Student: The target is the energy transducer TonB from Flavobacteriaceae.

Target sequence: VIDEVPVFPGCENESDEEAKKKCMSSGIANFVNSNFKVKEMREFAEVGMNRVIVQFKIDSTGQVVNAEARARSPELEAEAIRVVNALPKMEPGKQRGKEVGVMYSLPIVFQVGE

Starting antibody Fv: VH: QVQLQQSGPGLVKPSGTLSLTCAVSGASIVDLVVLSWVRQSPGRGLEWIGGIQLGAGASYSPSLKSRVTMSVDQPKNQFSLHLTSVTAADTAVYYCARIQGEFEYWGQGTLVTVSS VL: DIQLTQSPSSLSVSVGDRVTITCRASQAIYEFLAWYQQKPGKAPKLLLYAASTLQSGVPSRFSGSGSGTDFTLTISSLQPEDFATYYCQHRNSKGFFGGGTKVEIK

Co-folded model of the target and the binder:
Amino acid sequence: VIDEVPVFPGCENESDEEAKKKCMSSGIANFVNSNFKVKEMREFAEVGMNRVIVQFKIDSTGQVVNAEARARSPELEAEAIRVVNALPKMEPGKQRGKEVGVMYSLPIVFQVGE
Amino acid sequence: QVQLQQSGPGLVKPSGTLSLTCAVSGASIVDLVVLSWVRQSPGRGLEWIGGIQLGAGASYSPSLKSRVTMSVDQPKNQFSLHLTSVTAADTAVYYCARIQGEFEYWGQGTLVTVSS
Amino acid sequence: DIQLTQSPSSLSVSVGDRVTITCRASQAIYEFLAWYQQKPGKAPKLLLYAASTLQSGVPSRFSGSGSGTDFTLTISSLQPEDFATYYCQHRNSKGFFGGGTKVEIK
């Protein structure tokens, strides 16, 4: 269990760690919404709902590193990794006052119509 | 806090059209949001009806696709389900859902009874 | 179309028991399987996605495993609030559900 969660840009003034975590999750979701190229990915996806799972680390400097993705196609995996690697630098998480790396799992969900 | 509030008639006559609306508060309907309808009847369990995404179109369950339409009203932050030519087999509790990344929220459920 | 078969269809168990529920897909779905909990009169609640990843706020006594066609949901030590019906769902493509497993008090 980590004492202080990473802080996404704009979440610095949230009242407690739970609020900062929710703010970070929303910030990441908004970033993905603006940056994931869903139209270009349609040909690499199934008709219907599609899910890409991206795992990455926010390291002790607040940088996103070690992004890996699982999806139906390598093109979807690569796009998810591209988007996550473009995330802004964050304030790192802390354990006992020391900056530490924190692992995240992020689902990206989209729909392809018939 | 995100909430989905369902509305629509709970009683529909056979051969009529079932129409339900799901209003989203606490979050906007944006591009990478999948909006779904699911129904549940005692004899059939949970049944996915379809999913829709703003600007990306819809897909529907094969068993229902000839009778179902979903739509998004982005200005009202709402999405809707229409199922035509209903029979008693369409009697069920209908749920809407909103999925964005790791966030998943469901409406409260609406019992729709198809009865003369 | 992908069919999901859950077993057992029901369980009678006591608080503290280890509970195991299985879901088998008619063809490979890799890790694209979700588990839901549903209590009477309530909407389903997402517990796990990608076969083994816990949804935020879900207690760690819930775990999932499997890939390909065979998947398992485990409750390590059942609590009173865990009496419910559990569904698996294939979350890619058309969103098909399993038939459900009712977990009820012995």

Every structure and outcome here is a model's prediction, not an experimental result.

Numbering each chain sequentially, the first step pairs VH G57N with VL S93G. True or false: these swaps cost the antibody some binding.

Tutor: False; it is predicted to gain binding. VH Asn57, in CDR-H2, packs against TonB's Gly113 and takes over the backbone hydrogen bond VH Ala56 made there. VL Gly93, in CDR-L3, keeps serine's backbone bond to TonB's Met49. Neither swap can be credited alone, and both enter the template, our best design so far.

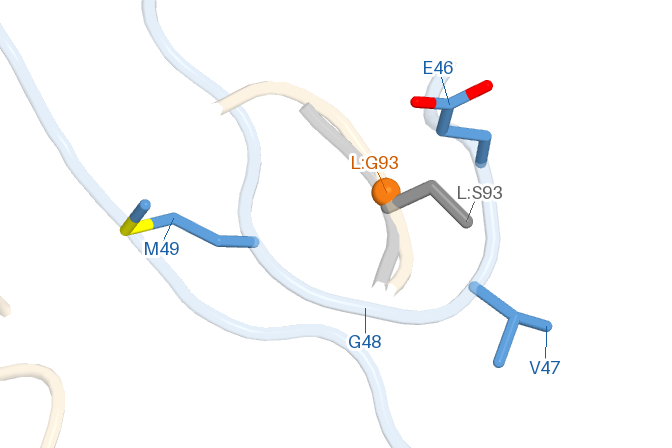
VL S93G near TonB's Glu46 to Met49, with the old side chain gray, the new one orange and target residues blue. These views use one predicted model apiece and draw its polar contacts as dashes; the discussion ignores those that don't recur across predictions.

Student: Is a variant with VH A58G and VL G93I worse at binding than the template?

Tutor: Yes, it is predicted to be far worse, with no reliable pose. VH Ala58 and VL Gly93 made backbone bonds to TonB's Glu114 and Met49, respectively. A looser loop or a bulky isoleucine could disturb these, but we can't separate the two effects.

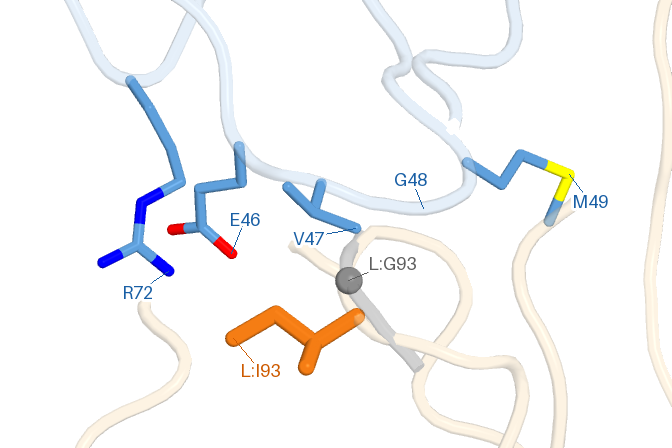
VL G93I near TonB's Glu46 to Met49 and Arg72.

Student: Does VH N57L make the association less stable?

Tutor: Yes, much less stable in the model, which cannot place the antibody confidently. Asparagine lay against TonB's Gly113. Like glycine, it readily adopts turn shapes that leucine disfavors, which may matter here.

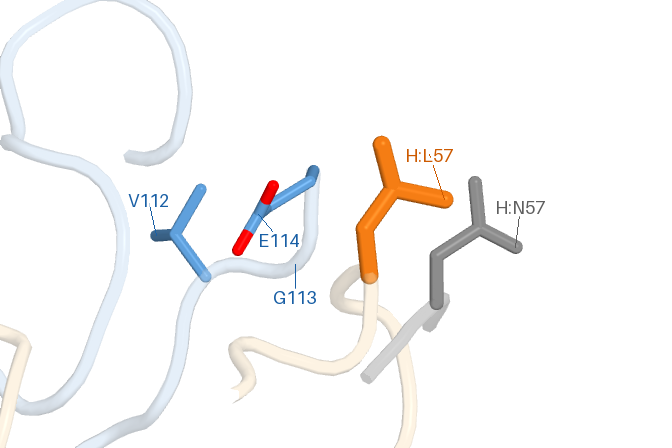
VH N57L laid onto the earlier pose, beside TonB's Val112, Gly113 and Glu114.

Student: Would you expect VL G93D to help the antibody engage TonB?

Tutor: No, it should hinder engagement severely; no convincing pose emerges. Glycine and serine both allowed the backbone bond to TonB's Met49. Aspartate may be too large, or repelled by TonB's nearby Glu46.

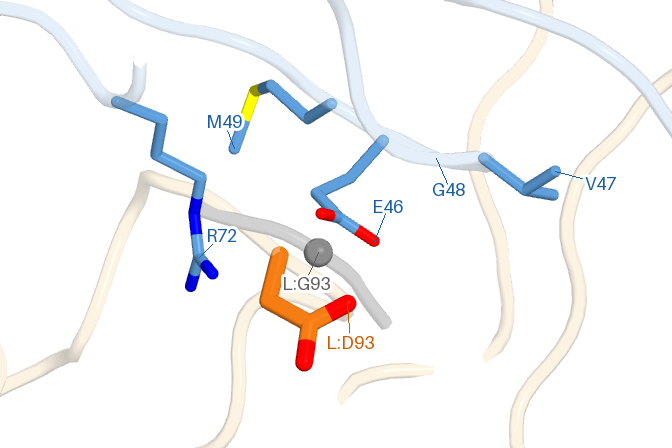
VL G93D near TonB's Glu46 to Met49 and Arg72.

Student: What happens to affinity with VH I52Y?

Tutor: Predicted affinity falls sharply, and the pose becomes uncertain. The isoleucine only grazed TonB's Gln111, so contacts don't explain this. Perhaps the ring distorts CDR-H2.

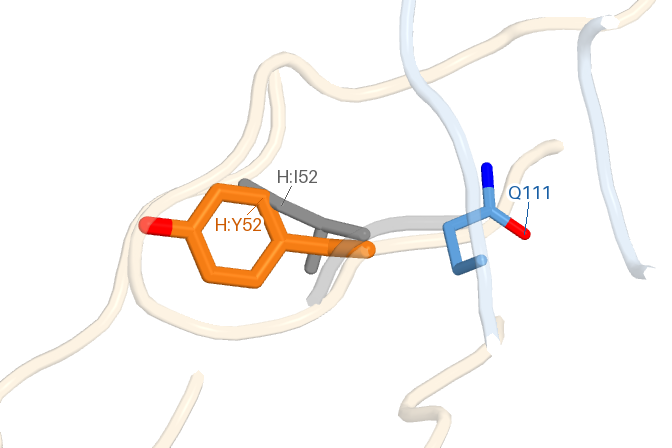
VH I52Y near TonB's Gln111.

Student: True or false: VH A56E would cost some binding.

Tutor: False; the model has it gaining. Alanine hardly reached Arg42 on a TonB helix, whereas the longer, negatively charged glutamate forms a salt bridge with it. That likely explains the gain, and the swap joins the template.

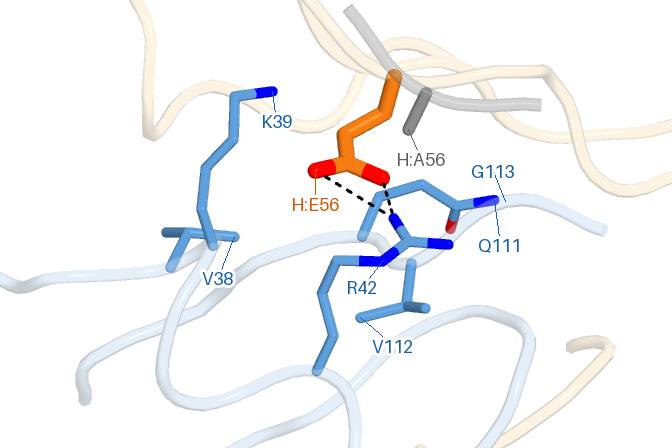
VH A56E near TonB's Val38, Lys39 and Arg42.

Student: Is the VH G101K variant a worse binder than the template?

Tutor: Yes, far worse by prediction, without a trustworthy pose. This CDR-H3 glycine lightly touches TonB's Pro107 and Val109. A long, charged side chain probably has no room against that hydrophobic strand.

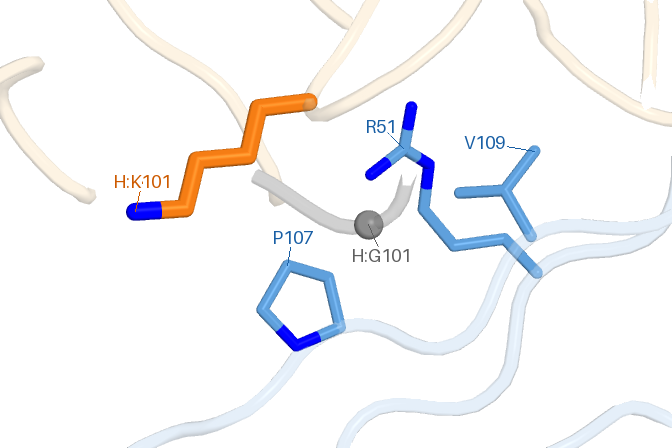
VH G101K laid onto the earlier pose, near TonB's Arg51, Pro107 and Val109.

Student: Does VH N57Y make the complex less stable?

Tutor: Yes, computed stability drops greatly. Tyrosine packs against TonB's Gly113, as asparagine does, and makes a backbone bond to it. Farther off, VH Val30 loses its contact with TonB's Asn33, and VH Asp31 trades a hydrogen bond there for packing. That hardly explains so large a drop, but alongside leucine it suggests VH position 57 dislikes bulky hydrophobic residues.

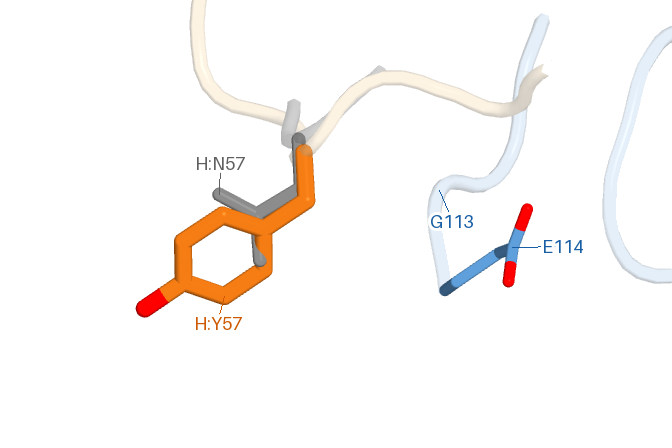
VH N57Y beside TonB's Gly113 and Glu114.

Student: Would you expect VH S59N to help?

Tutor: No, predicted engagement seems unaffected. Serine made only light contacts, while asparagine hydrogen-bonds to the backbone of TonB's Val112 and Glu114. However, VH Ala58 loses its bond to that glutamate, so the changes may cancel. The template keeps serine.

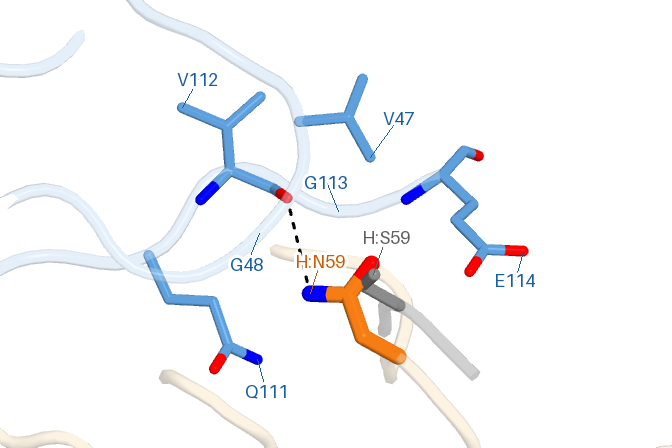
VH S59N near TonB's Val47, Gly48 and Gln111 to Glu114.

Student: What does VH L32G do to affinity?

Tutor: Predicted affinity rises greatly. In CDR-H1, leucine packed against TonB's Val32, Asn33, Phe36 and Val38, with a backbone bond to Asn33. Glycine only brushes the surface, and VH Val30 and Asp31 also let go of TonB's Asn33.

Student: How could less contact be better?

Tutor: Possibly the leucine propped the partners apart or strained the loop. Without it, VH Val34 packs against TonB's Met49 and VH Glu56 against its Val38, while a backbone bond to its Gln111 passes from VH Gly51 to VH Gln53. Glycine goes into the template.

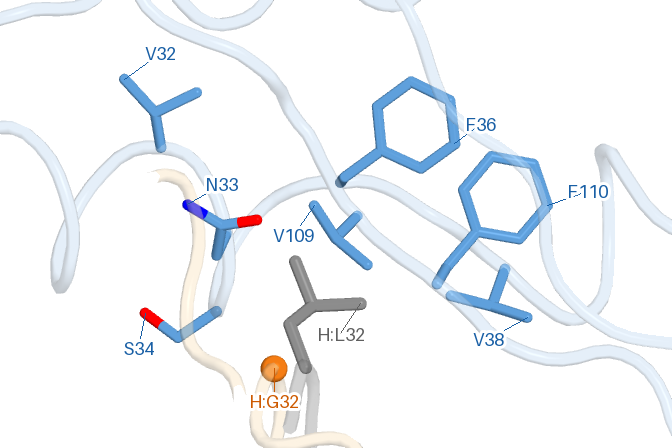
VH L32G near TonB's Val32, Asn33, Phe36 and Val38.

Student: True or false: VL R91Q would cost some binding.

Tutor: False; predicted binding is retained at about the same level. The arginine packs against TonB's Arg51 and bonds to it through the backbone, despite their like charges. Glutamine also packs and hydrogen-bonds there, without the repulsion, but VH Gln53 loses a bond to TonB's Gln111. With no net gain, arginine stays.

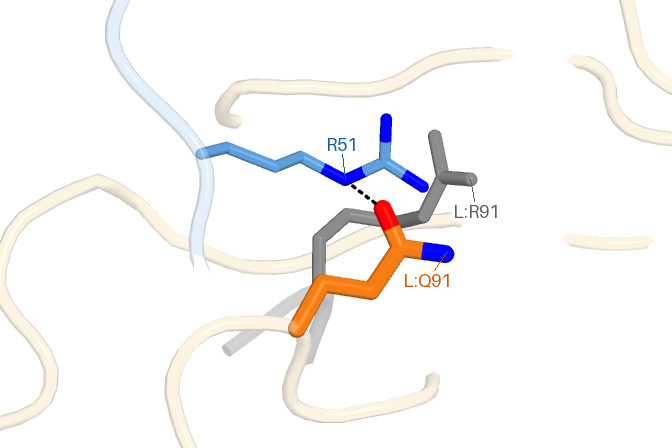
VL R91Q beside TonB's Arg51.

Student: Is VH G51L worse at binding than the template?

Tutor: Yes, it is modelled as worse. Glycine scarcely met TonB's Gln111, while leucine packs against that residue, Gly48 and Met49. Meanwhile VH Val34 loses TonB's Met49 and VH Asn57 loses its Gly113, so the added bulk seems to displace useful contacts.

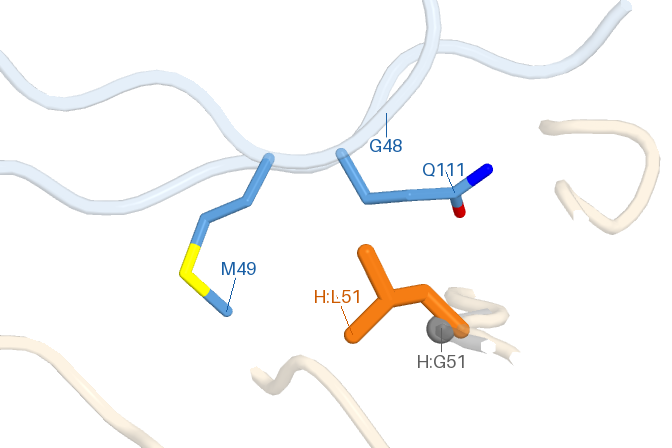
VH G51L near TonB's Gly48, Met49 and Gln111.

Student: Does VH G101L make the association less stable?

Tutor: Yes, far less stable in the prediction. Leucine reaches TonB's Ala29, Leu106 and Ile108, well beyond glycine's light touch. But VH Gln100 loses its hydrogen bond to TonB's Asn30, and VH Phe103 leaves its Ser25. Since lysine also fared badly, size or backbone flexibility probably matters more here than charge.

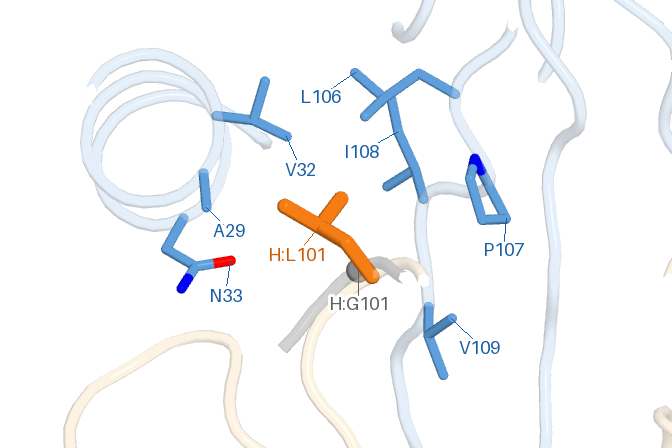
VH G101L near TonB's Ala29, Leu106 and Ile108.

Student: Would you expect VH Q100L to help?

Tutor: Yes, it should help, according to the model. Glutamine touched and hydrogen-bonded to TonB's Asn30. Leucine gives up the bond but packs against both Asn30 and Asn33. Covering more of that helix may be worth more than a bond that water could supply. The template takes this swap.

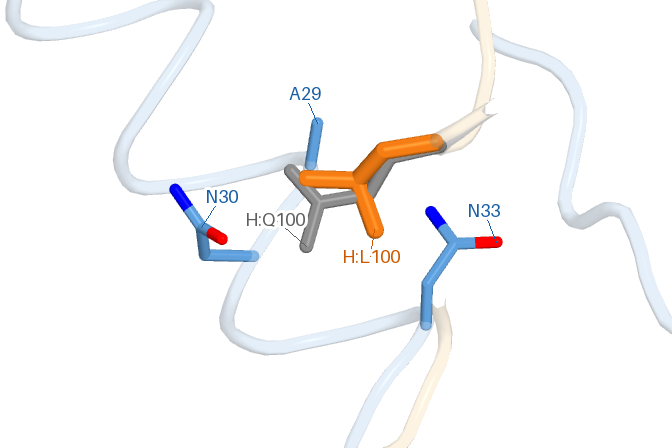
VH Q100L near TonB's Ala29, Asn30 and Asn33.

Student: What happens to affinity when VH F103S is introduced?

Tutor: Computed affinity falls. The CDR-H3 ring covered TonB's Ser25, Ser26 and Ala29, and serine makes no lasting contact. These small helix residues apparently offer a surface that suits a broad side chain.

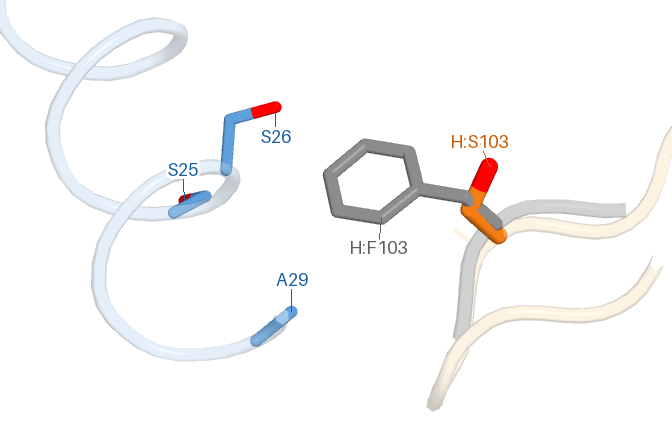
VH F103S near TonB's Ser25, Ser26 and Ala29.

Student: True or false: VH Y60W would cost some binding.

Tutor: True, a large loss is predicted. Tryptophan keeps tyrosine's backbone bond to TonB's Glu114 and adds packing there. Yet VH Val34 and Trp48 lose TonB's Met49, though VH Ile99 picks it up, and VH Asp31 loses TonB's Ser34. The larger ring may shift how the VH domain sits.

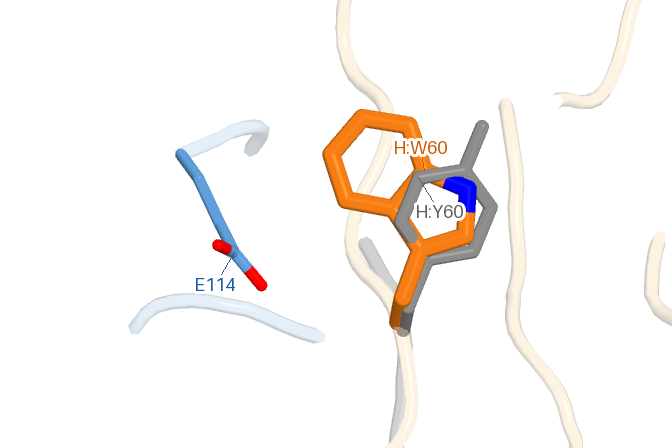
VH Y60W beside TonB's Glu114.

Student: Which design comes out best overall?

Tutor: The one carrying VH L32G, A56E, G57N and Q100L with VL S93G. It is predicted to bind far better than the start, with a confidently modelled interface.

Final sequence: VH: QVQLQQSGPGLVKPSGTLSLTCAVSGASIVDGVVLSWVRQSPGRGLEWIGGIQLGENASYSPSLKSRVTMSVDQPKNQFSLHLTSVTAADTAVYYCARILGEFEYWGQGTLVTVSS VL: DIQLTQSPSSLSVSVGDRVTITCRASQAIYEFLAWYQQKPGKAPKLLLYAASTLQSGVPSRFSGSGSGTDFTLTISSLQPEDFATYYCQHRNGKGFFGGGTKVEIK

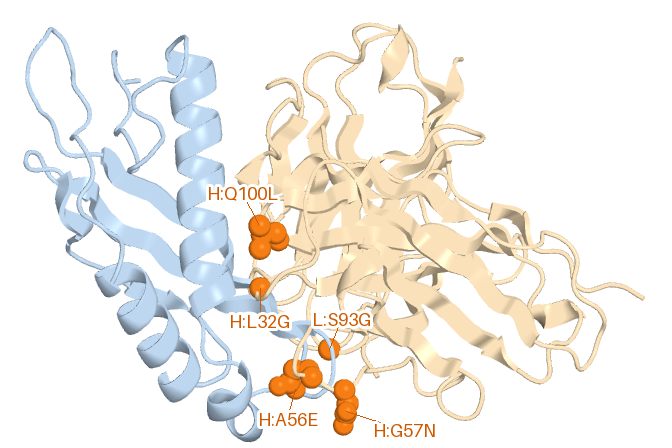
The whole final complex, with TonB pale blue, the antibody pale orange and side chains that differ from the start as orange spheres.

Student: So what does TonB want from a binder?

Tutor: The predictions favor hydrogen bonds, many through the backbone, from CDR-H2 to TonB's Gln111 to Glu114 and from CDR-L3 to its Glu46, Met49 and Arg51. They favor hydrophobic cover for its Met49 and Val109, supplied by VH Val34, Trp48 and Ile99. Along TonB's helices, they favor an acid at VH 56 facing Arg42, leucine at VH 100 against Asn30 and Asn33, and a ring at VH 103 over Ser25 to Ala29.

Small residues matter too: glycine is preferred at VH 32, 51 and 101 and suits VL 93, while asparagine suits VH 57. The predictions argue against bulky hydrophobic residues at VH 57, larger replacements at VH 52 or 60, and aspartate at VL 93. Against this target, extra contacts at one position often come at the expense of others.